# Fitting a minibinder to OrgA/MxiK

How does a small helical protein cover a surface where greasy side chains lie among amides that need hydrogen-bond partners? This site on OrgA/MxiK, a type III secretion apparatus protein from Betaproteobacteria, mixes leucines and a tyrosine with glutamines, serines and a lysine.

Target sequence: MKQLLSVLYAPADYIHPQRFKSLGSPQGTAQQQLLNSHLLAHFGLCSDLPTAATSVLMRTLVSNWRHLRTAATLLGCKLGRADFVRSGQLASLSLMQQRYLGLPIIAPQIALPDQGCVQTRAQALGASYLLLFVPQLPNALAQRLPLLFAPEQLNIAMPSGLEPNYTLLNFAIDYAKTNYS

Starting binder, 94 residues: SSLFELLEEKIEELNKEIDEDREILLNAFLYHFVKYFYSIRKEGPLTYEELRRKLEKFEEKLREFFKKYPSNDEDLYDAVEEYIEQFLEFLEEE

Backbone model:
Amino acid sequence: MKQLLSVLYAPADYIHPQRFKSLGSPQGTAQQQLLNSHLLAHFGLCSDLPTAATSVLMRTLVSNWRHLRTAATLLGCKLGRADFVRSGQLASLSLMQQRYLGLPIIAPQIALPDQGCVQTRAQALGASYLLLFVPQLPNALAQRLPLLFAPEQLNIAMPSGLEPNYTLLNFAIDYAKTNYS
Amino acid sequence: SSLFELLEEKIEELNKEIDEDREILLNAFLYHFVKYFYSIRKEGPLTYEELRRKLEKFEEKLREFFKKYPSNDEDLYDAVEEYIEQFLEFLEEE
């Protein structure tokens, strides 16, 4: 419940900075709290609490919300592995990212975007993949998950009919949490 | 703006008086207060004194709820929607 309430009522803790860059940086706790109220209204965010049936996916995302950007980058590394190999950029990945790539989990290969540094391109790919889970989420979380990322990161088309792999996501979250650098 | 500064000042006072674990409940009540505030502002401009009076009632109601639940137990978190509804009814009756 506390973690869910934080996701619902503290969007300033996790909304990507580019989504409110026209606003000044909050100076202190009270301004942060007022920014939360502003963001809820500005993005029209629903704050309805889920009732009886919470999914394993919902609980996993809520409990690990602060790690989801890092998990998205790991997902992007796995999904774009072929492009990183072809371009000779595997050595640019962090130790954690390289270990995640070594997991014996089959992932589809999806083209990386052409622009940005290795990390930005991986995160954009992983963020777009992560959004494939949105149809399984309650509306309140479906509205909030994209806000973790810059709008530009969410434009990568996924292959038609691709089903997102929960096991791949779950391990990405586990690796993001251990912070093994 | 002077109205935003008044809100900020009152929130700072409340943050000194509540436990860290209850900060997220303050975020929830504050959002619903701000949403109510914007809804009545569509009917005309609010003065500094009107905002001050509304904030005093908000503080009074919030303290009453936290006195009822002096610890951070599961009953408080399970009842949060009910307390938000009671709070909104309190604001509408004025």
């Amino acid at each position: 419940m506390k973690q869910l309430l934080s996701v619902l009522y503290a969007p300033a803790d996790y909304i990507h900075p580019q989504r409110f860059k026209s606003l000044g940086s909050p100076q202190g706790t009270a301004q942060q709290q007022l920014l939360n109220s502003h963001l809820l209204a500005h993005f029209g965010l629903c704050s309805d609490l889920p009732t009886a049936a919470t999914s394993v996916l919902m609980r996993t995302l809520v409990s690990n919300w602060r790690h989801l950007r890092t998990a998205a980058t790991l997902l992007g590394c796995k999904l774009g592995r072929a492009d990183f190999v072809r371009s000779g950029q595997l050595a640019s990945l962090s130790l954690m990212q390289q270990r995640y790539l070594g997991l014996p989990i089959i992932a589809p290969q999806i083209a990386l975007p052409d622009q940005g540094c290795v990390q930005t391109r991986a995160q954009a790919l992983g963020a777009s993949y992560l959004l494939l889970f949105v149809p399984q989420l309650p509306n309140a979380l479906a509205q909030r998950l994209p806000l973790l990322f810059a709008p530009e990161q969410l434009n990568i088309a996924m292959p038609s009919g691709l089903e997102p792999n929960y096991t791949l996501l779950n391990f990405a979250i586990d690796y993001a949490k251990t912070n093994y650098s | 703006s002077s109205l935003f500064e008044l809100l900020e000042e009152k929130i700072e006072e409340l943050n000194k008086e509540i436990d860290e674990d209850r900060e997220i409940l303050l975020n929830a009540f504050l959002y619903h207060f701000v949403k109510y505030f914007y809804s009545i502002r569509k009917e005309g401009p609010l003065t500094y004194e009107e905002l001050r009076r509304k904030l005093e009632k908000f503080e009074e109601k919030l303290r009453e709820f936290f006195k009822k639940y002096p610890s951070n137990d599961e009953d408080l978190y399970d009842a949060v929607e009910e307390y938000i509804e009671q709070f909104l009814e309190f604001l509408e009756e004025e």

Initially, binder helix 1 lies against target A30, Q31, Q33 and L34, while helix 2 spans target L5, Y9, Q33 and their neighbours. A binder loop covers the target's N-terminus, and helix 4 reaches target L49.

Every structure and outcome here is computed by a prediction model, with nothing measured in a laboratory. Each step makes one or more replacements in the baseline, the best binder so far.

## Helix 1 and the central patch

Problem 1. True or false: with N15D, the binder is predicted to bind less well than the baseline.

Solution. True, predicted binding falls. Binder N15, in helix 1, hydrogen-bonds to target Q33, and the variant cannot be placed reliably on the target. Aspartate adds a charge and cannot donate a hydrogen bond, either of which may spoil the pairing.

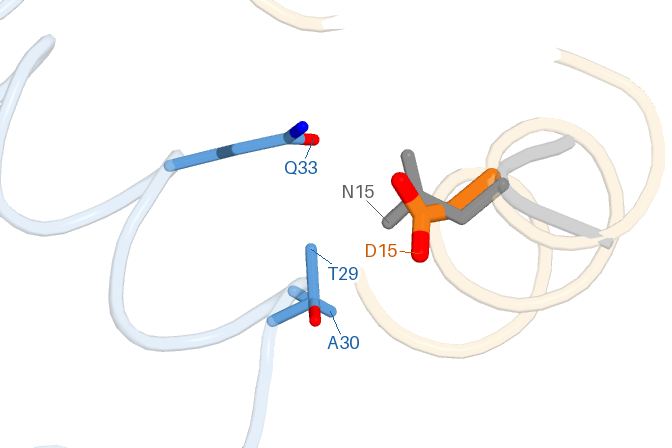
N15D beside target T29, A30 and Q33, with the old side chain gray, the new one orange and target residues blue. Here and below, any dashes link polar atoms that lie close in one sampled model; the description keeps to bonds found in a majority of the models.

Problem 2. Does F4Y/V34A improve predicted binding?

Solution. No, it makes predicted binding worse. In the baseline, binder F4 rests on target L34 and binder V34 on target S37; the variant has no dependable docking arrangement. The added hydroxyl or the smaller alanine could be responsible.

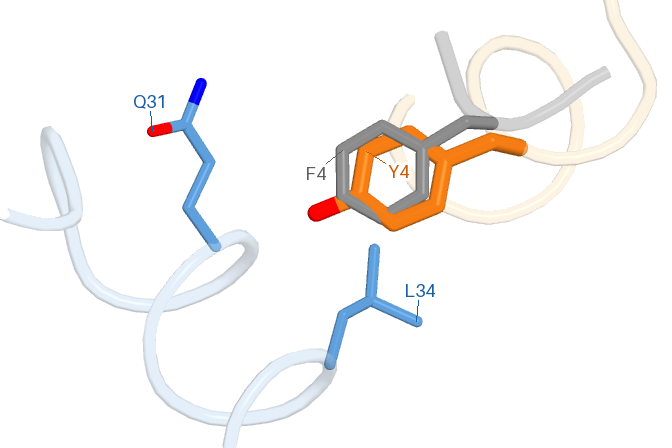
F4Y near target Q31 and L34.

## Helix 2 and the framework around it

Problem 3. Is the K61Y variant expected to bind less or more avidly than the baseline?

Solution. More avidly, in the model, and K61Y is kept. Neither residue at this helix 3 position holds a steady target contact. Elsewhere, binder N27 gains packing against target Q33, while binder V34 leaves target S37. The benefit is presumably indirect.

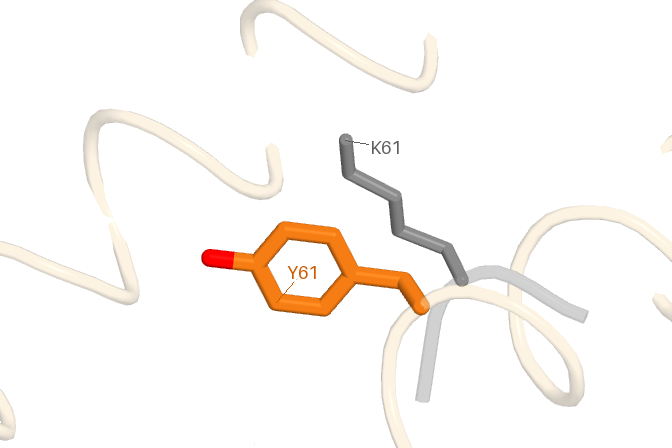
K61Y, with no target residue near enough to draw.

Problem 4. Does L30I/D78E/Y83R help or hurt?

Solution. It helps predicted binding greatly, and all three replacements carry forward. Binder I30, in helix 2, sits against target Q33 as leucine does. Loop residue E78 just grazes target M1, and position 83 in helix 4 has no steady target contact either way.

Binder E81 gains a hydrogen bond to the backbone of target L49, and binder E8 and V34 pick up target L34 and S37, respectively, though some other packing is lost. The binder may seat better overall, but no single replacement can take the credit.

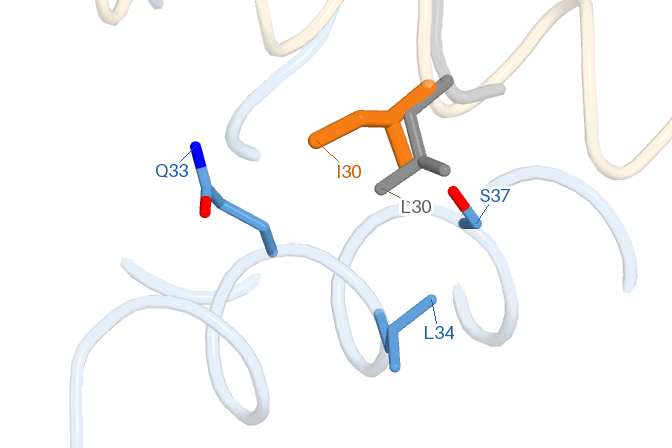
L30I beside target Q33, L34 and S37.

Problem 5. Does the E23K/Y77F variant represent an improvement?

Solution. Yes, a predicted improvement, and it becomes the baseline. Binder F77 covers target M1, K2 and L5, as tyrosine does. In helix 2, E23 brushes target T29 and Q33, and K23 only Q33. Binder F4, N27 and V80 gain packing against target L34, Y9 and L5, respectively. Dropping the hydroxyl may suit the greasy patch, but its effect cannot be separated from the charge reversal.

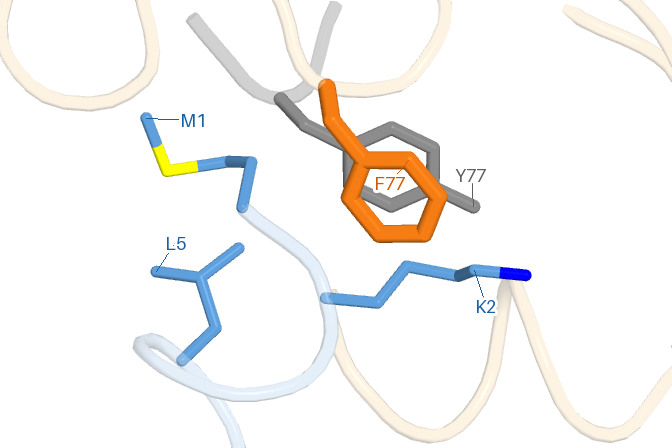
Y77F with target M1, K2 and L5.

## The helices facing target Y9, Q33 and L34

Problem 6. Does A28G weaken predicted binding?

Solution. Yes, the model says it does. Binder A28, in helix 2, lies against target Y9, which glycine hardly reaches. Losing the methyl group probably costs both packing and helix stability, so alanine stays.

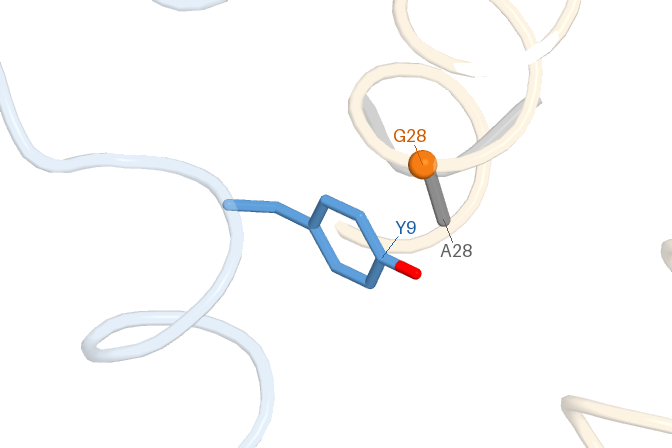
A28G next to target Y9.

Problem 7. True or false: with E5K/I11L/A28G, modelled binding falls short of the baseline.

Solution. True, modelled binding is weaker. In helix 1, position 5 has no steady target contact before or after, and L11 keeps isoleucine's contacts with target A30 and L34, although binder E12 loses target A30. G28 again only skims target Y9, which may be enough to explain the decline.

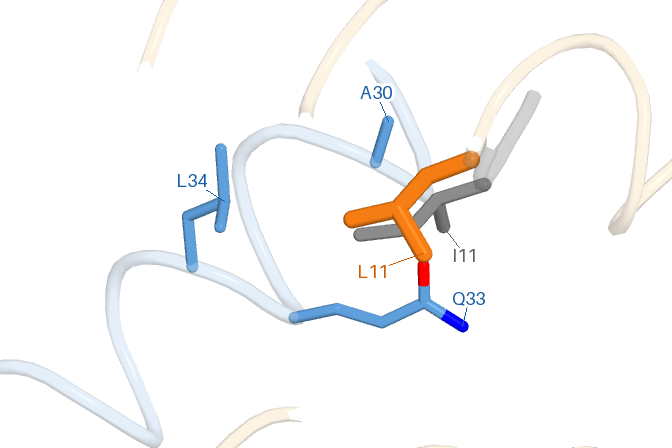
I11L among target A30, Q33 and L34.

Problem 8. Does I30T improve predicted binding?

Solution. No, it makes predicted binding much worse. Binder I30 presses against target Q33, whereas threonine makes only glancing contact with Q33, L34 and S37. Binder N27 also loses its packing against target Y9. Threonine keeps isoleucine's branching but is smaller and polar, suggesting that this position needs nonpolar bulk.

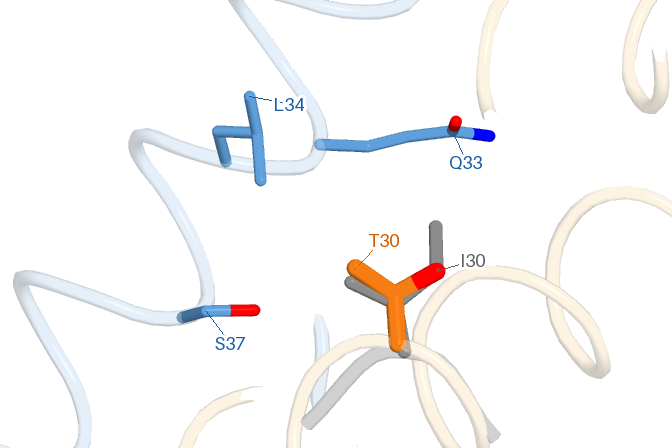
I30T facing target Q33, L34 and S37.

Problem 9. Would you expect the E8S/N27D/I30L variant to bind less or more avidly than the baseline?

Solution. Far less avidly, by prediction. Binder E8 hydrogen-bonds to target Q31 and lies along Q31 and L34, while the short serine merely brushes A30 and L34. Binder N27 touches target Y9 and hydrogen-bonds to Q33; aspartate instead leans on Q33 and bonds to target N36.

Binder L30 reaches both target Q33 and L34, so touching more residues is no guarantee of success. The disrupted hydrogen bonds are plausible culprits, though these replacements are not tested singly.

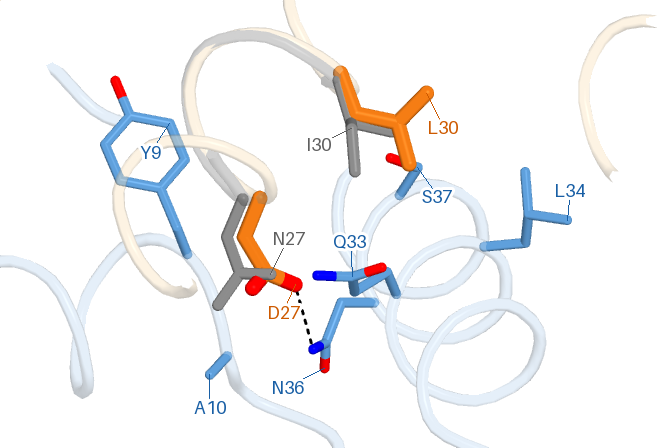
N27D/I30L with target Y9, Q33, L34 and N36 among the surrounding residues.

Problem 10. Does K23N/L26I help or hurt?

Solution. It hurts predicted binding. Both helix 2 positions only graze target Q33 before and after, with N23 also brushing target T29. Binder D21 and I24 lose packing against target K2, but D21 gains a backbone hydrogen bond there and I24 meets target S6 and Y9. This trade does not clearly explain the loss.

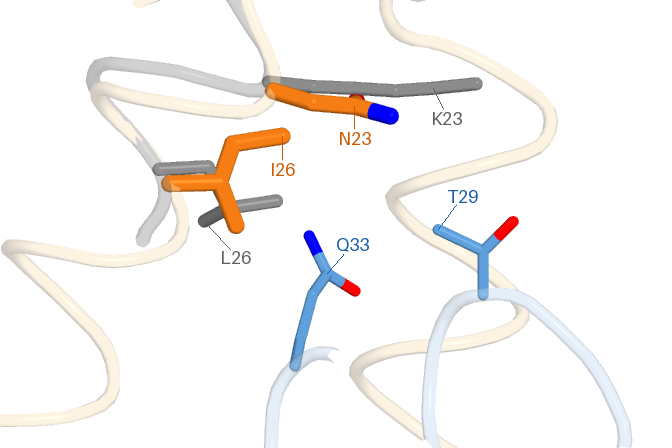
K23N/L26I near target T29 and Q33.

Problem 11. Is the A28G/D75E variant an improvement?

Solution. No, it is a large predicted regression. Glycine again gives up alanine's packing against target Y9, and binder I24 swaps target K2 for S6. Loop position 75 has no steady target contact with either side chain. The drop exceeds that of A28G alone, so D75E may add a cost, perhaps by altering the loop's shape.

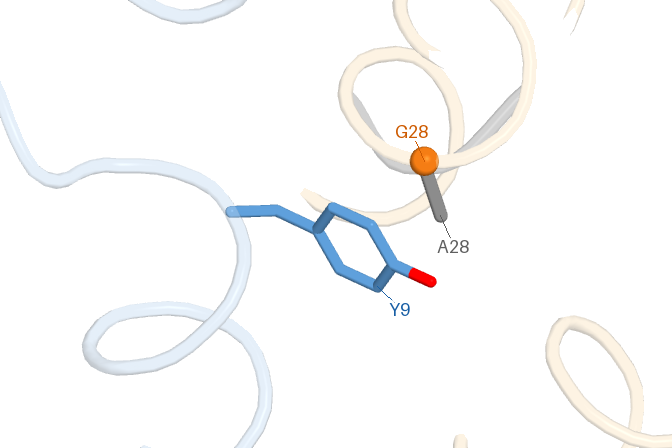
A28G and target Y9.

## The target's N-terminus and the interface flanks

Problem 12. Does V80F weaken predicted binding?

Solution. Yes, computed binding declines. Binder V80, in helix 4, nestles against target L5, whereas phenylalanine finds no lasting target contact. Binder D21 and I24 lose packing against target K2, and binder Y69 meets target M1. The ring may be too large for valine's space.

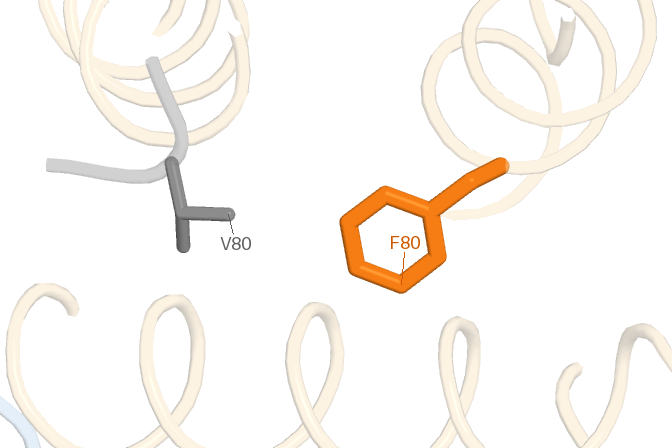
V80F, with the old binder laid onto the new pose and no target residue near enough to draw.

Problem 13. True or false: with D21F/I24V/A28L, the binder is no longer expected to bind as well as the baseline.

Solution. True, it is predicted to bind far less well, and no trustworthy complex emerges. In baseline helix 2, D21 forms a salt bridge with target K2, I24 contacts target K2 and L5, and A28 meets target Y9. Removing the charge, shortening the isoleucine or crowding the tyrosine could each contribute.

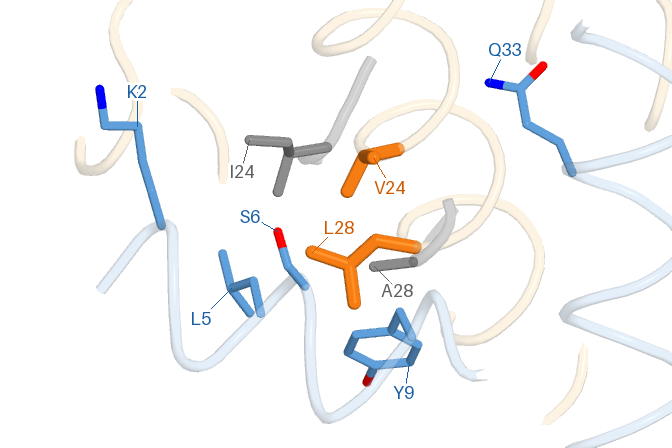
I24V/A28L laid onto the earlier design's pose, with target K2, L5, S6, Y9 and Q33.

Problem 14. Does I11A/E12D/E81H improve predicted binding?

Solution. No, the prediction is much worse. Trimming binder I11 to alanine keeps target A30 but loses L34. Binder D12 scarcely reaches target A30, where glutamate rests, and H81 loses glutamate's contact with target L49. Helices 1 and 4 both give up packing, so the damage may be shared.

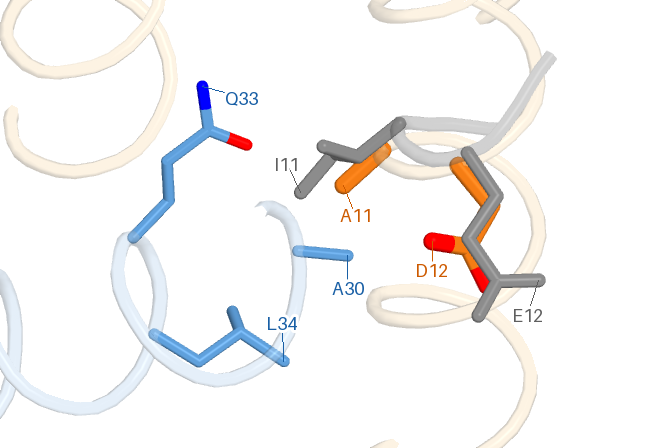
I11A/E12D beside target A30, Q33 and L34.

Problem 15. Is the F77M variant predicted to bind less or more avidly than the baseline?

Solution. Less avidly, according to the model. Methionine in the binder loop still contacts target M1, K2 and L5, but binder D21 and N27 lose packing against target K2 and Y9, respectively. A rigid ring may brace this region better than a flexible chain.

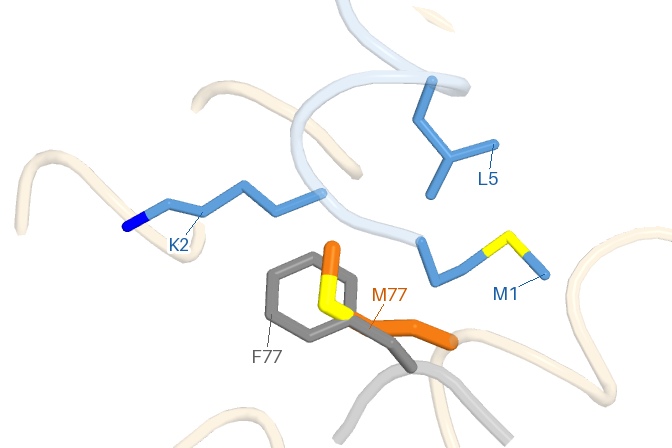
F77M with target M1, K2 and L5.

## What this target wants

The best design is the baseline from step 5, carrying E23K/L30I/K61Y/Y77F/D78E/Y83R. Its predicted binding is far better than the start's, and its interface is modelled with confidence.

Final sequence: SSLFELLEEKIEELNKEIDEDRKILLNAFIYHFVKYFYSIRKEGPLTYEELRRKLEKFEEYLREFFKKYPSNDEDLFEAVEERIEQFLEFLEEE

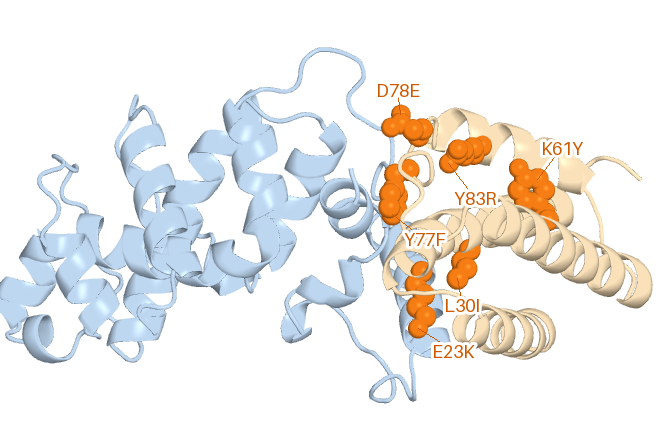
The whole final complex, with the target pale blue, the binder pale orange and side chains that differ from the start as orange spheres.

The predictions favor nonpolar side chains of well-matched size: isoleucine at binder position 30 against target Q33, alanine at 28 against target Y9, phenylalanine at 77 over target M1, K2 and L5, and valine at 80 beside target L5. Binder F4, L7 and I11 cover target L34. Binder Y31 and H32 also meet target Y9, although neither is varied.

Among polar residues, the predictions favor a neutral amide at binder position 15, paired with target Q33. Combined replacements give less direct support for binder N27 with target Q33, E8 with target Q31, D21 with target K2, and E81 with target L49.

They disfavor aspartate at binder position 15, glycine at 28, a small polar residue at 30, methionine at 77 and a bulky ring at 80. Positions away from the target also deserve attention, since tyrosine at binder position 61 improves predicted binding without a steady contact of its own.